Mutating a nanobody against a Lysobacter glyoxalase-like protein

The starting design was a 112-residue nanobody (VHH) seated on a mostly helical patch of a glyoxalase-like domain-containing protein from an unclassified Lysobacter. All structures and outcomes described here were predicted by computation, and none was measured.

Target sequence: MTQLSAAAVMFVDNVDRISAFYRGVAAMTVVHADDEHVVLEAAGFQLIVHAIRYSDAGETTTYPLREDGCIKLCLPVSDIDTARSVAVGLGGELWPPEREWQARGVRVCDGRDPEGNVFQLRQSVS

Starting nanobody: EVQLVESGGGLVQAGGSLRLSCVASGITISNNILAWYRQPPGNERDWVATITETETYYADSVKGRFTVSRDNAKNTLYLQMNSLEPEDTATYYCWDADSYIWGQGTLVTVSS

This is the structural model for those sequences.
């Protein structure tokens, strides 16, 4: 039986660093890895972290925040407070607690990954 | 059952060194994302160092003095702490991001 998961492909400069970030922060599982991409999975969703073939990878040491992206990853986590500490340790950050919001039993916090991509974490509060 | 047990803490004079160990049982940690955190008395738990399969990261306050490493054959995470300062006094915890398990902590006291 073949089951297809919903997926997104994310093109990044450093596949190892970005995949480690989402693996650690959002507790995603590595289901495939090679020189060009890593496939992460959680909750029936796959995030495909793929190398940019024409990137200036290795020349970029800082990344501006990419607030104008047309798509934002929204990933479930069990504990935003733990994820905040983990994010710092993997080269990104979550916004401070006063920028969190809550609706319908879901606590929400945005953050940035090591390459400046904005993402969101969601935690059930019940 | 997954378990992380820290050891190697103790009392040390400023300028001294300690090596902390975190032994994992119930899982193999050889490619896991592992980290050290510390909690100074009366304060929040702060990140210290992270090791991934390919990289290491350090908090600014410990760069150049602390080194994180792992020994896959012994299923153990290490933190080598050199040039210790009184501000390094804290309970040190190891963390396995892949299993979301914390250790129980080991106390480090740095006297002036």
């Amino acid at each position: 039986m073949t089951q297809l998961s919903a997926a997104a492909v994310m093109f990044v400069d450093n596949v190892d660093r970005i995949s480690a970030f989402y693996r650690g922060v959002a507790a995603m599982t590595v289901v495939h890895a090679d020189d060009e991409h890593v496939v992460l999975e959680a909750a029936g969703f796959q995030l495909i972290v793929h190398a940019i073939r024409y990137s200036d990878a290795g020349e970029t040491t800082t990344y501006p925040l990419r607030e104008d992206g047309c798509i934002k990853l929204c990933l479930p986590v069990s504990d935003i407070d733990t994820a905040r500490s983990v994010a710092v340790g993997l080269g990104g950050e979550l916004w401070p607690p006063e920028r969190e919001w809550q609706a319908r039993g879901v606590r929400v916090c945005d953050g940035r990954d090591p390459e400046g991509n904005v993402f969101q974490l969601r935690q059930s509060v019940s | 059952e997954v378990q992380l047990v820290e050891s190697g803490g103790g009392l040390v004079q400023a300028g001294g060194s300690l090596r902390l160990s975190c032994v994992a049982s119930g899982i193999t940690i050889s490619n896991n994302i592992l980290a050290w955190y510390r909690q100074p008395p009366g304060n929040e738990r702060d990140w210290v160092a992270t090791i991934t399969e390919t990289e290491t990261y350090y908090a600014d306050s410990v760069k150049g003095r602390f080194t994180v490493s792992r020994d896959n054959a012994k299923n153990t995470l290490y933190l080598q702490m050199n040039s210790l300062e009184p501000e390094d006094t804290a309970t040190y915890y190891c963390w396995d991001a892949d299993s979301y398990i914390w250790g129980q902590g080991t106390l480090v006291t740095v006297s002036s």

Residues are numbered sequentially along each chain, without an antibody scheme. In the binder's CDR1, N31 made a backbone hydrogen bond to target R23, and I33 lay against target A20, R23 and L90. In CDR2, T50 bonded to the backbone of target G89, while E55 and Y57 engaged target R17. Framework residues Y37 and W47 met target S85, V86, V88 and G89. In CDR3, W95 rested on target T82 and V86, D98 paired with target R23, and Y100 reached target G24, V25 and A27. Each variant was compared with the reference, the best design up to that point.

The first variant, T50N, replaced the threonine that hydrogen-bonded to the backbone of target G89. It was predicted to bind far more weakly. No reliable binding mode emerged, suggesting that asparagine, although polar, could not stand in for threonine's hydroxyl and branched shape.

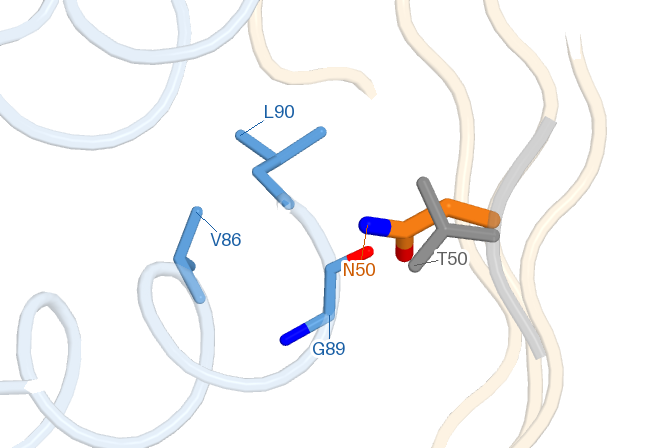
T50N beside target V86, G89 and L90, with the old side chain gray, the new one orange and target residues blue. Dashes in these pictures mark polar contacts in a single prediction; a bond that most other predictions lack is treated as absent in the text.

Y100L removed a tyrosine that bonded to the backbone of target G24 and V25 and leaned on A27. The variant underperformed in silico. Its placement on the target became uncertain, possibly because leucine offered nothing polar to this stretch of backbone.

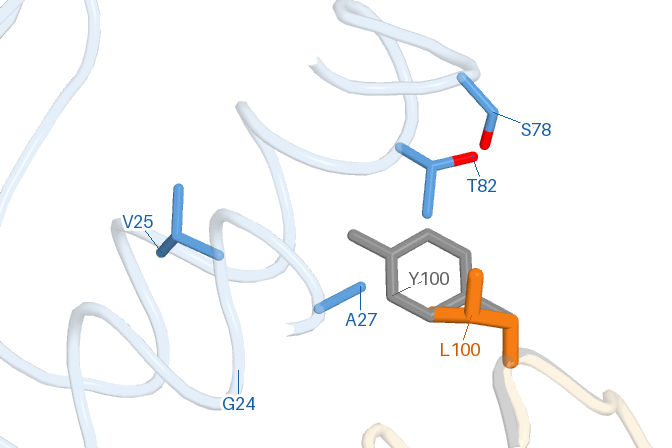
Y100L laid onto the reference pose, with target G24, V25, A27, S78 and T82.

In CDR1, N32G removed the side chain of a residue that only grazed target R23. The mutation was predicted to be harmless but brought no gain, and it was not kept. Glycine grazed R23 too, so the asparagine probably contributed little. Elsewhere, binder I33 lost target L90, and binder W95 traded target T82 for G24.

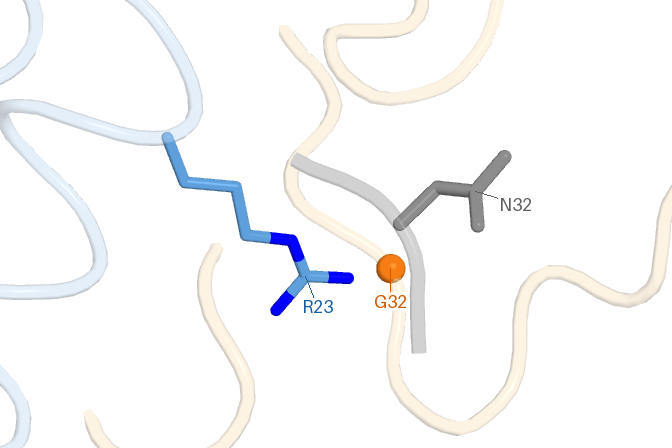
N32G next to target R23.

T52F put an aromatic ring where threonine had lightly brushed target A20 and L90. Predicted binding was much weaker. The nanobody found no dependable pose, and a plausible reading is that the site lacked room for phenylalanine.

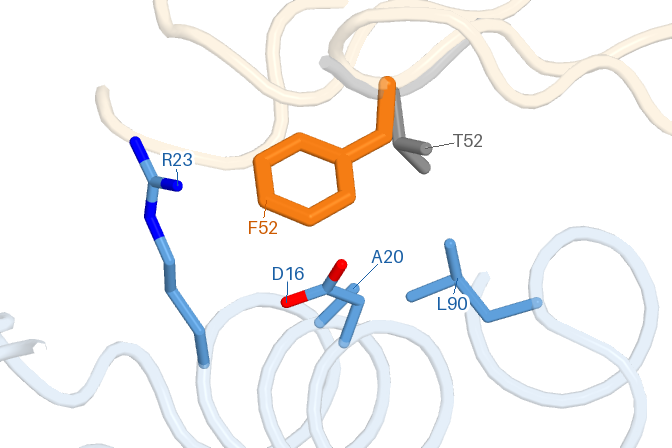
T52F with target D16, A20, R23 and L90.

D98E lengthened the acidic side chain that formed a salt bridge with target R23. In silico it performed about as well as the reference, which stayed in place. E98 held no steady target contact, while binder W95 gained target G24 and binder I33 lost target L90. The salt bridge therefore appeared dispensable.

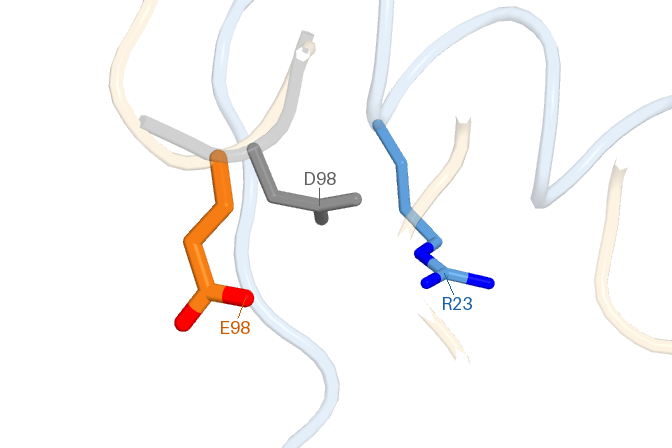
D98E and target R23.

Another salt bridge, to target R17, belonged to the glutamate replaced in E55V. This mutation was predicted to be harmful. Valine made no lasting contact, and binder Y57 also lost its hydrogen bond to R17. The glutamate may have held the arginine in position for both interactions.

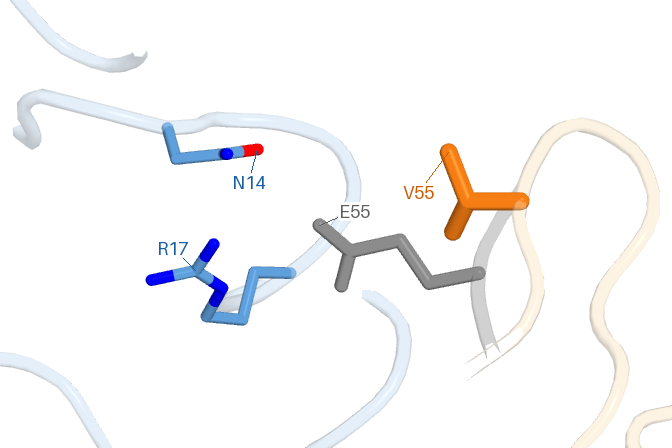
E55V near target N14 and R17.

Y100T put a small polar residue in place of the tyrosine contacting target G24, V25 and A27. Predicted binding was essentially unchanged, and the mutation was not carried forward. Threonine only skimmed A27, the backbone bonds disappeared, and binder W95 lost target T82. The tyrosine's bonds thus seemed inessential, and leucine's earlier penalty may have come from its own shape or hydrophobicity.

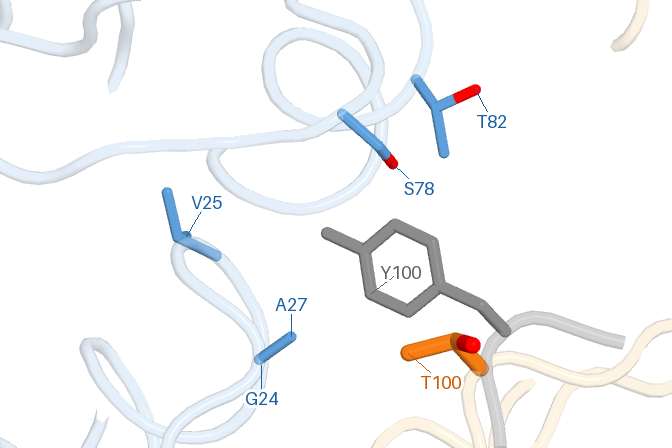
Y100T with target G24, V25, A27, S78 and T82.

I33M exchanged the branched side chain nestled against target A20, R23 and L90 for a longer, flexible one. The variant was predicted to bind more weakly. Methionine reached the same residues and binder W95 gained target G24, but binder Y37 and T50 lost their bonds to target S85 and G89, and binder W47 left target V88. Accommodating methionine probably shifted the nanobody on the helices.

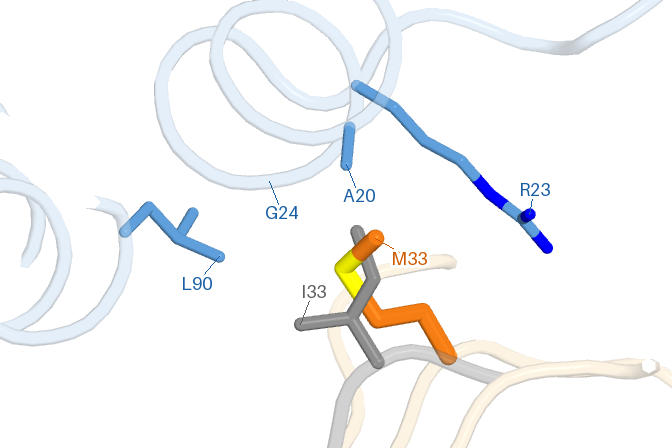
I33M among target A20, R23, G24 and L90.

T50H introduced an imidazole ring at the threonine bonded to the backbone of target G89. It underperformed by a wide margin in silico. As with asparagine, the complex could not be modelled with confidence, consistent with a tight site that suited a small side chain.

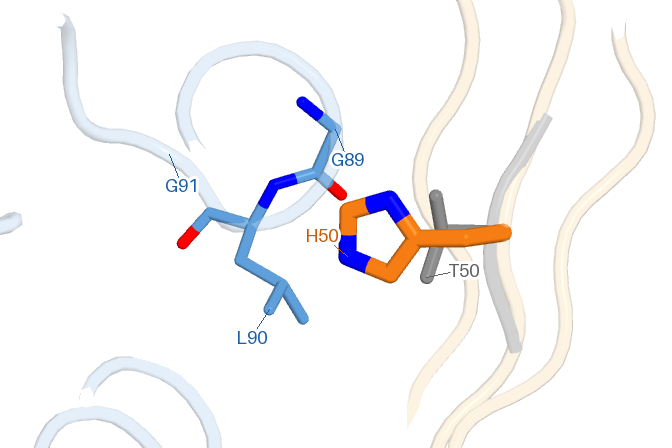
T50H laid onto the reference pose, with target G89, L90 and G91.

D98M swapped the aspartate paired with target R23 for an uncharged residue. The variant was predicted to bind more tightly and became the reference. M98 had no stable target contact, and binder W95 gained target G24. That gain had also appeared with D98E, so it did not explain the result alone. Shedding the negative charge may have helped, as may keeping binder I33 against target L90.

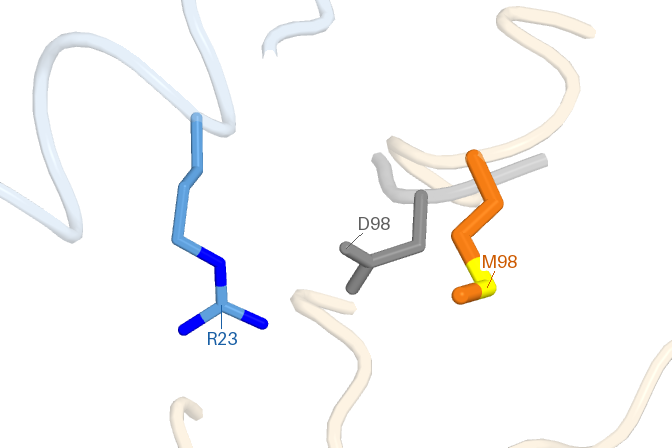
D98M beside target R23.

On the D98M background, W95Y shrank the ring system lying on target G24, T82 and V86. The mutation was predicted to be harmful. Tyrosine kept T82 and V86 but not G24, and binder Y100 lost its contact with target T82. New contacts from binder T52 to target A20 and binder A97 to target G24 apparently did not make up for the broader indole.

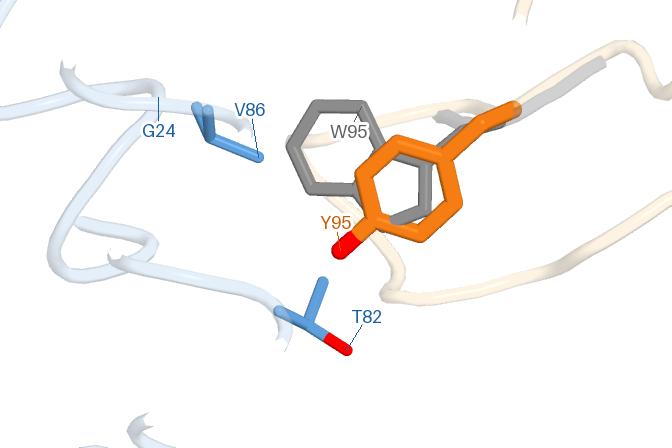
W95Y against target G24, T82 and V86.

Y100R replaced a tyrosine that, in this reference, bonded to the backbone of target V25 and touched A27 and T82. It outperformed the reference in silico, and D98M+Y100R was carried forward. Arginine bonded to the backbone of target G24 and stayed against A27, while binder T54 gained target D16 and binder W95 lost G24. Arginine's long chain and hydrogen-bond donors likely suited the backbone carbonyls here, combining reach and polarity as neither leucine nor threonine could.

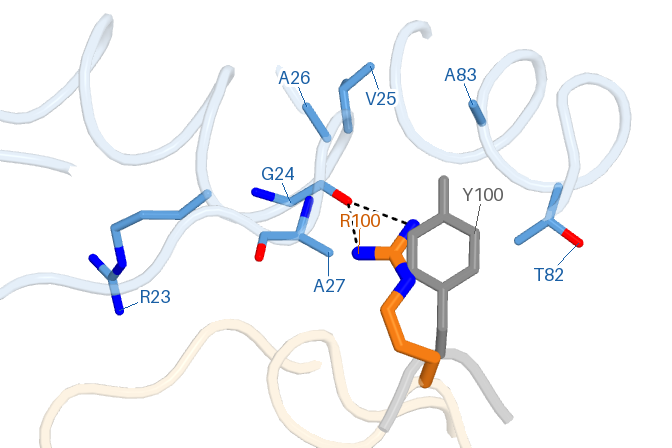
Y100R with target R23 through A27, T82 and A83.

T50N was then made on the D98M+Y100R background, where threonine bonded to the backbone of target G89 and also touched L90. Predicted binding fell sharply. The pose was again unresolved, suggesting that the CDR3 changes had not relaxed the demands on this position.

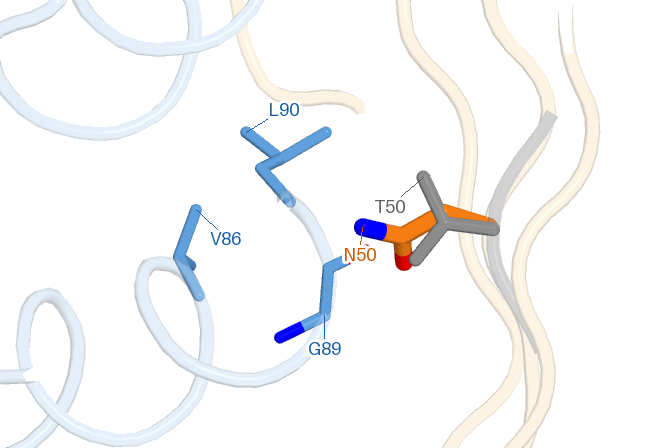
T50N on the D98M+Y100R background, with target V86, G89 and L90.

I33V trimmed one carbon from the isoleucine contacting target A20, R23 and L90. The variant was predicted to bind far more weakly. Valine retained only L90. Taken with the methionine result, this implied that the site needed both the length and the shape of isoleucine.

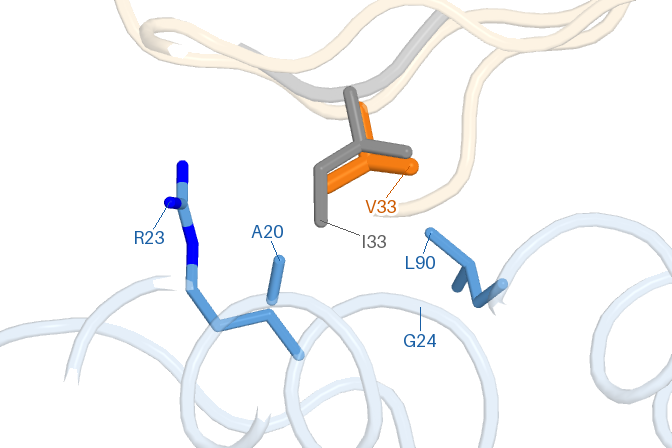
I33V among target A20, R23, G24 and L90.

Y57N replaced a CDR2 tyrosine that by now rested on target L90. The mutation was predicted to be helpful, making Y57N+D98M+Y100R the reference. Asparagine formed a hydrogen bond to the backbone of target G89, while binder T50 lost its own. The short amide may have served that backbone with better geometry, although an exchange of bonds did not by itself account for the gain.

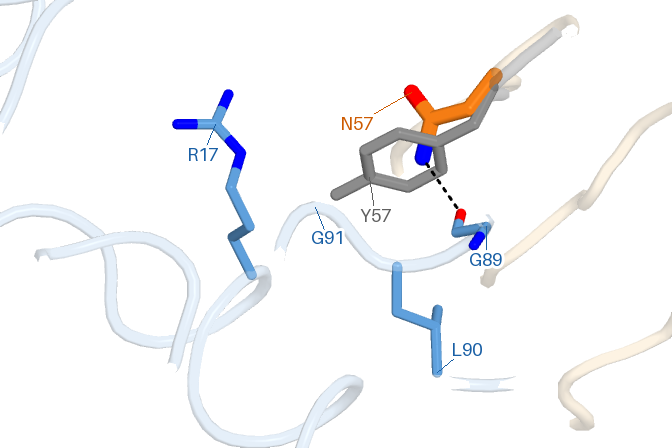
Y57N with target R17, G89, L90 and G91.

E55L put a hydrophobic residue in place of the glutamate that both lay against target R17 and formed a salt bridge with it. The variant underperformed severely in silico. Leucine still touched R17 but could not pair with its charge. Binder T50 regained its bond to target G89, and binder T52 lost target A20. Together with E55V, this pointed to charge as the important feature at position 55.

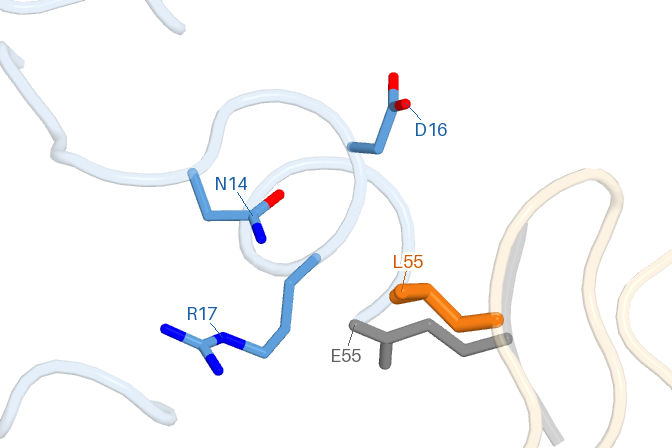
E55L near target N14, D16 and R17.

I33Q placed a polar amide where isoleucine sat against target A20 and R23. The mutation was predicted to be very harmful. No convincing pose remained, probably because an unbranched, polar side chain fitted this largely nonpolar contact poorly.

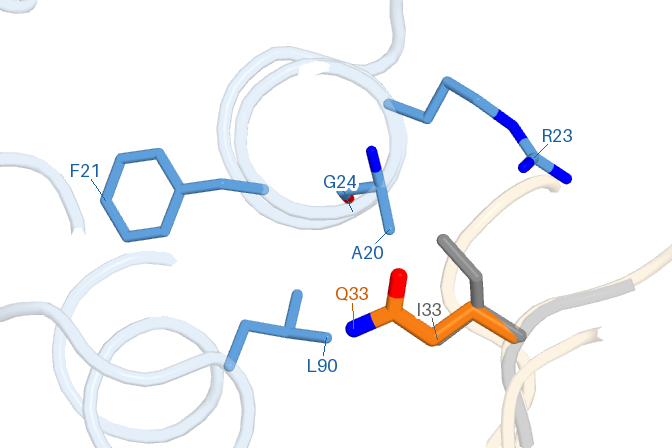
I33Q laid onto the reference pose, with target A20, F21, R23, G24 and L90.

The best design overall was Y57N+D98M+Y100R. It was predicted to bind far more tightly than the starting nanobody, and its interface was modelled with confidence.

Final nanobody: EVQLVESGGGLVQAGGSLRLSCVASGITISNNILAWYRQPPGNERDWVATITETETNYADSVKGRFTVSRDNAKNTLYLQMNSLEPEDTATYYCWDAMSRIWGQGTLVTVSS

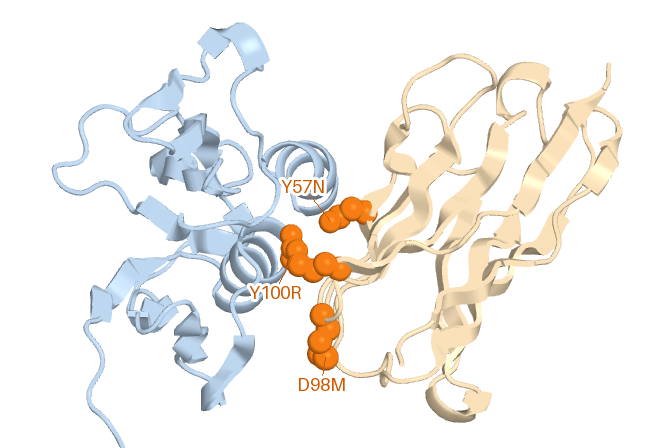
The final complex, with the target pale blue, the binder pale orange and the side chains of Y57N, D98M and Y100R as orange spheres.

For this target, the predictions favored a close fit to the helices, supported by hydrogen bonds to the target backbone. Binder position 33 preferred isoleucine against target A20 and R23, position 50 a compact threonine by target G89 and L90, position 55 an acidic side chain for target R17, and position 95 tryptophan over target V86. Asparagine at 57 and arginine at 100 suited the backbone of target G89 and G24, respectively, and uncharged methionine did better at 98 than either acid. Binder N31, Y37, W47 and T54 also contacted the target in the final model, and binder E53 formed a salt bridge with target R23, but none of these was varied. The predictions argued against reshaping I33, enlarging T50 or T52, shrinking W95, replacing E55 with a hydrophobic residue, or placing leucine at 100.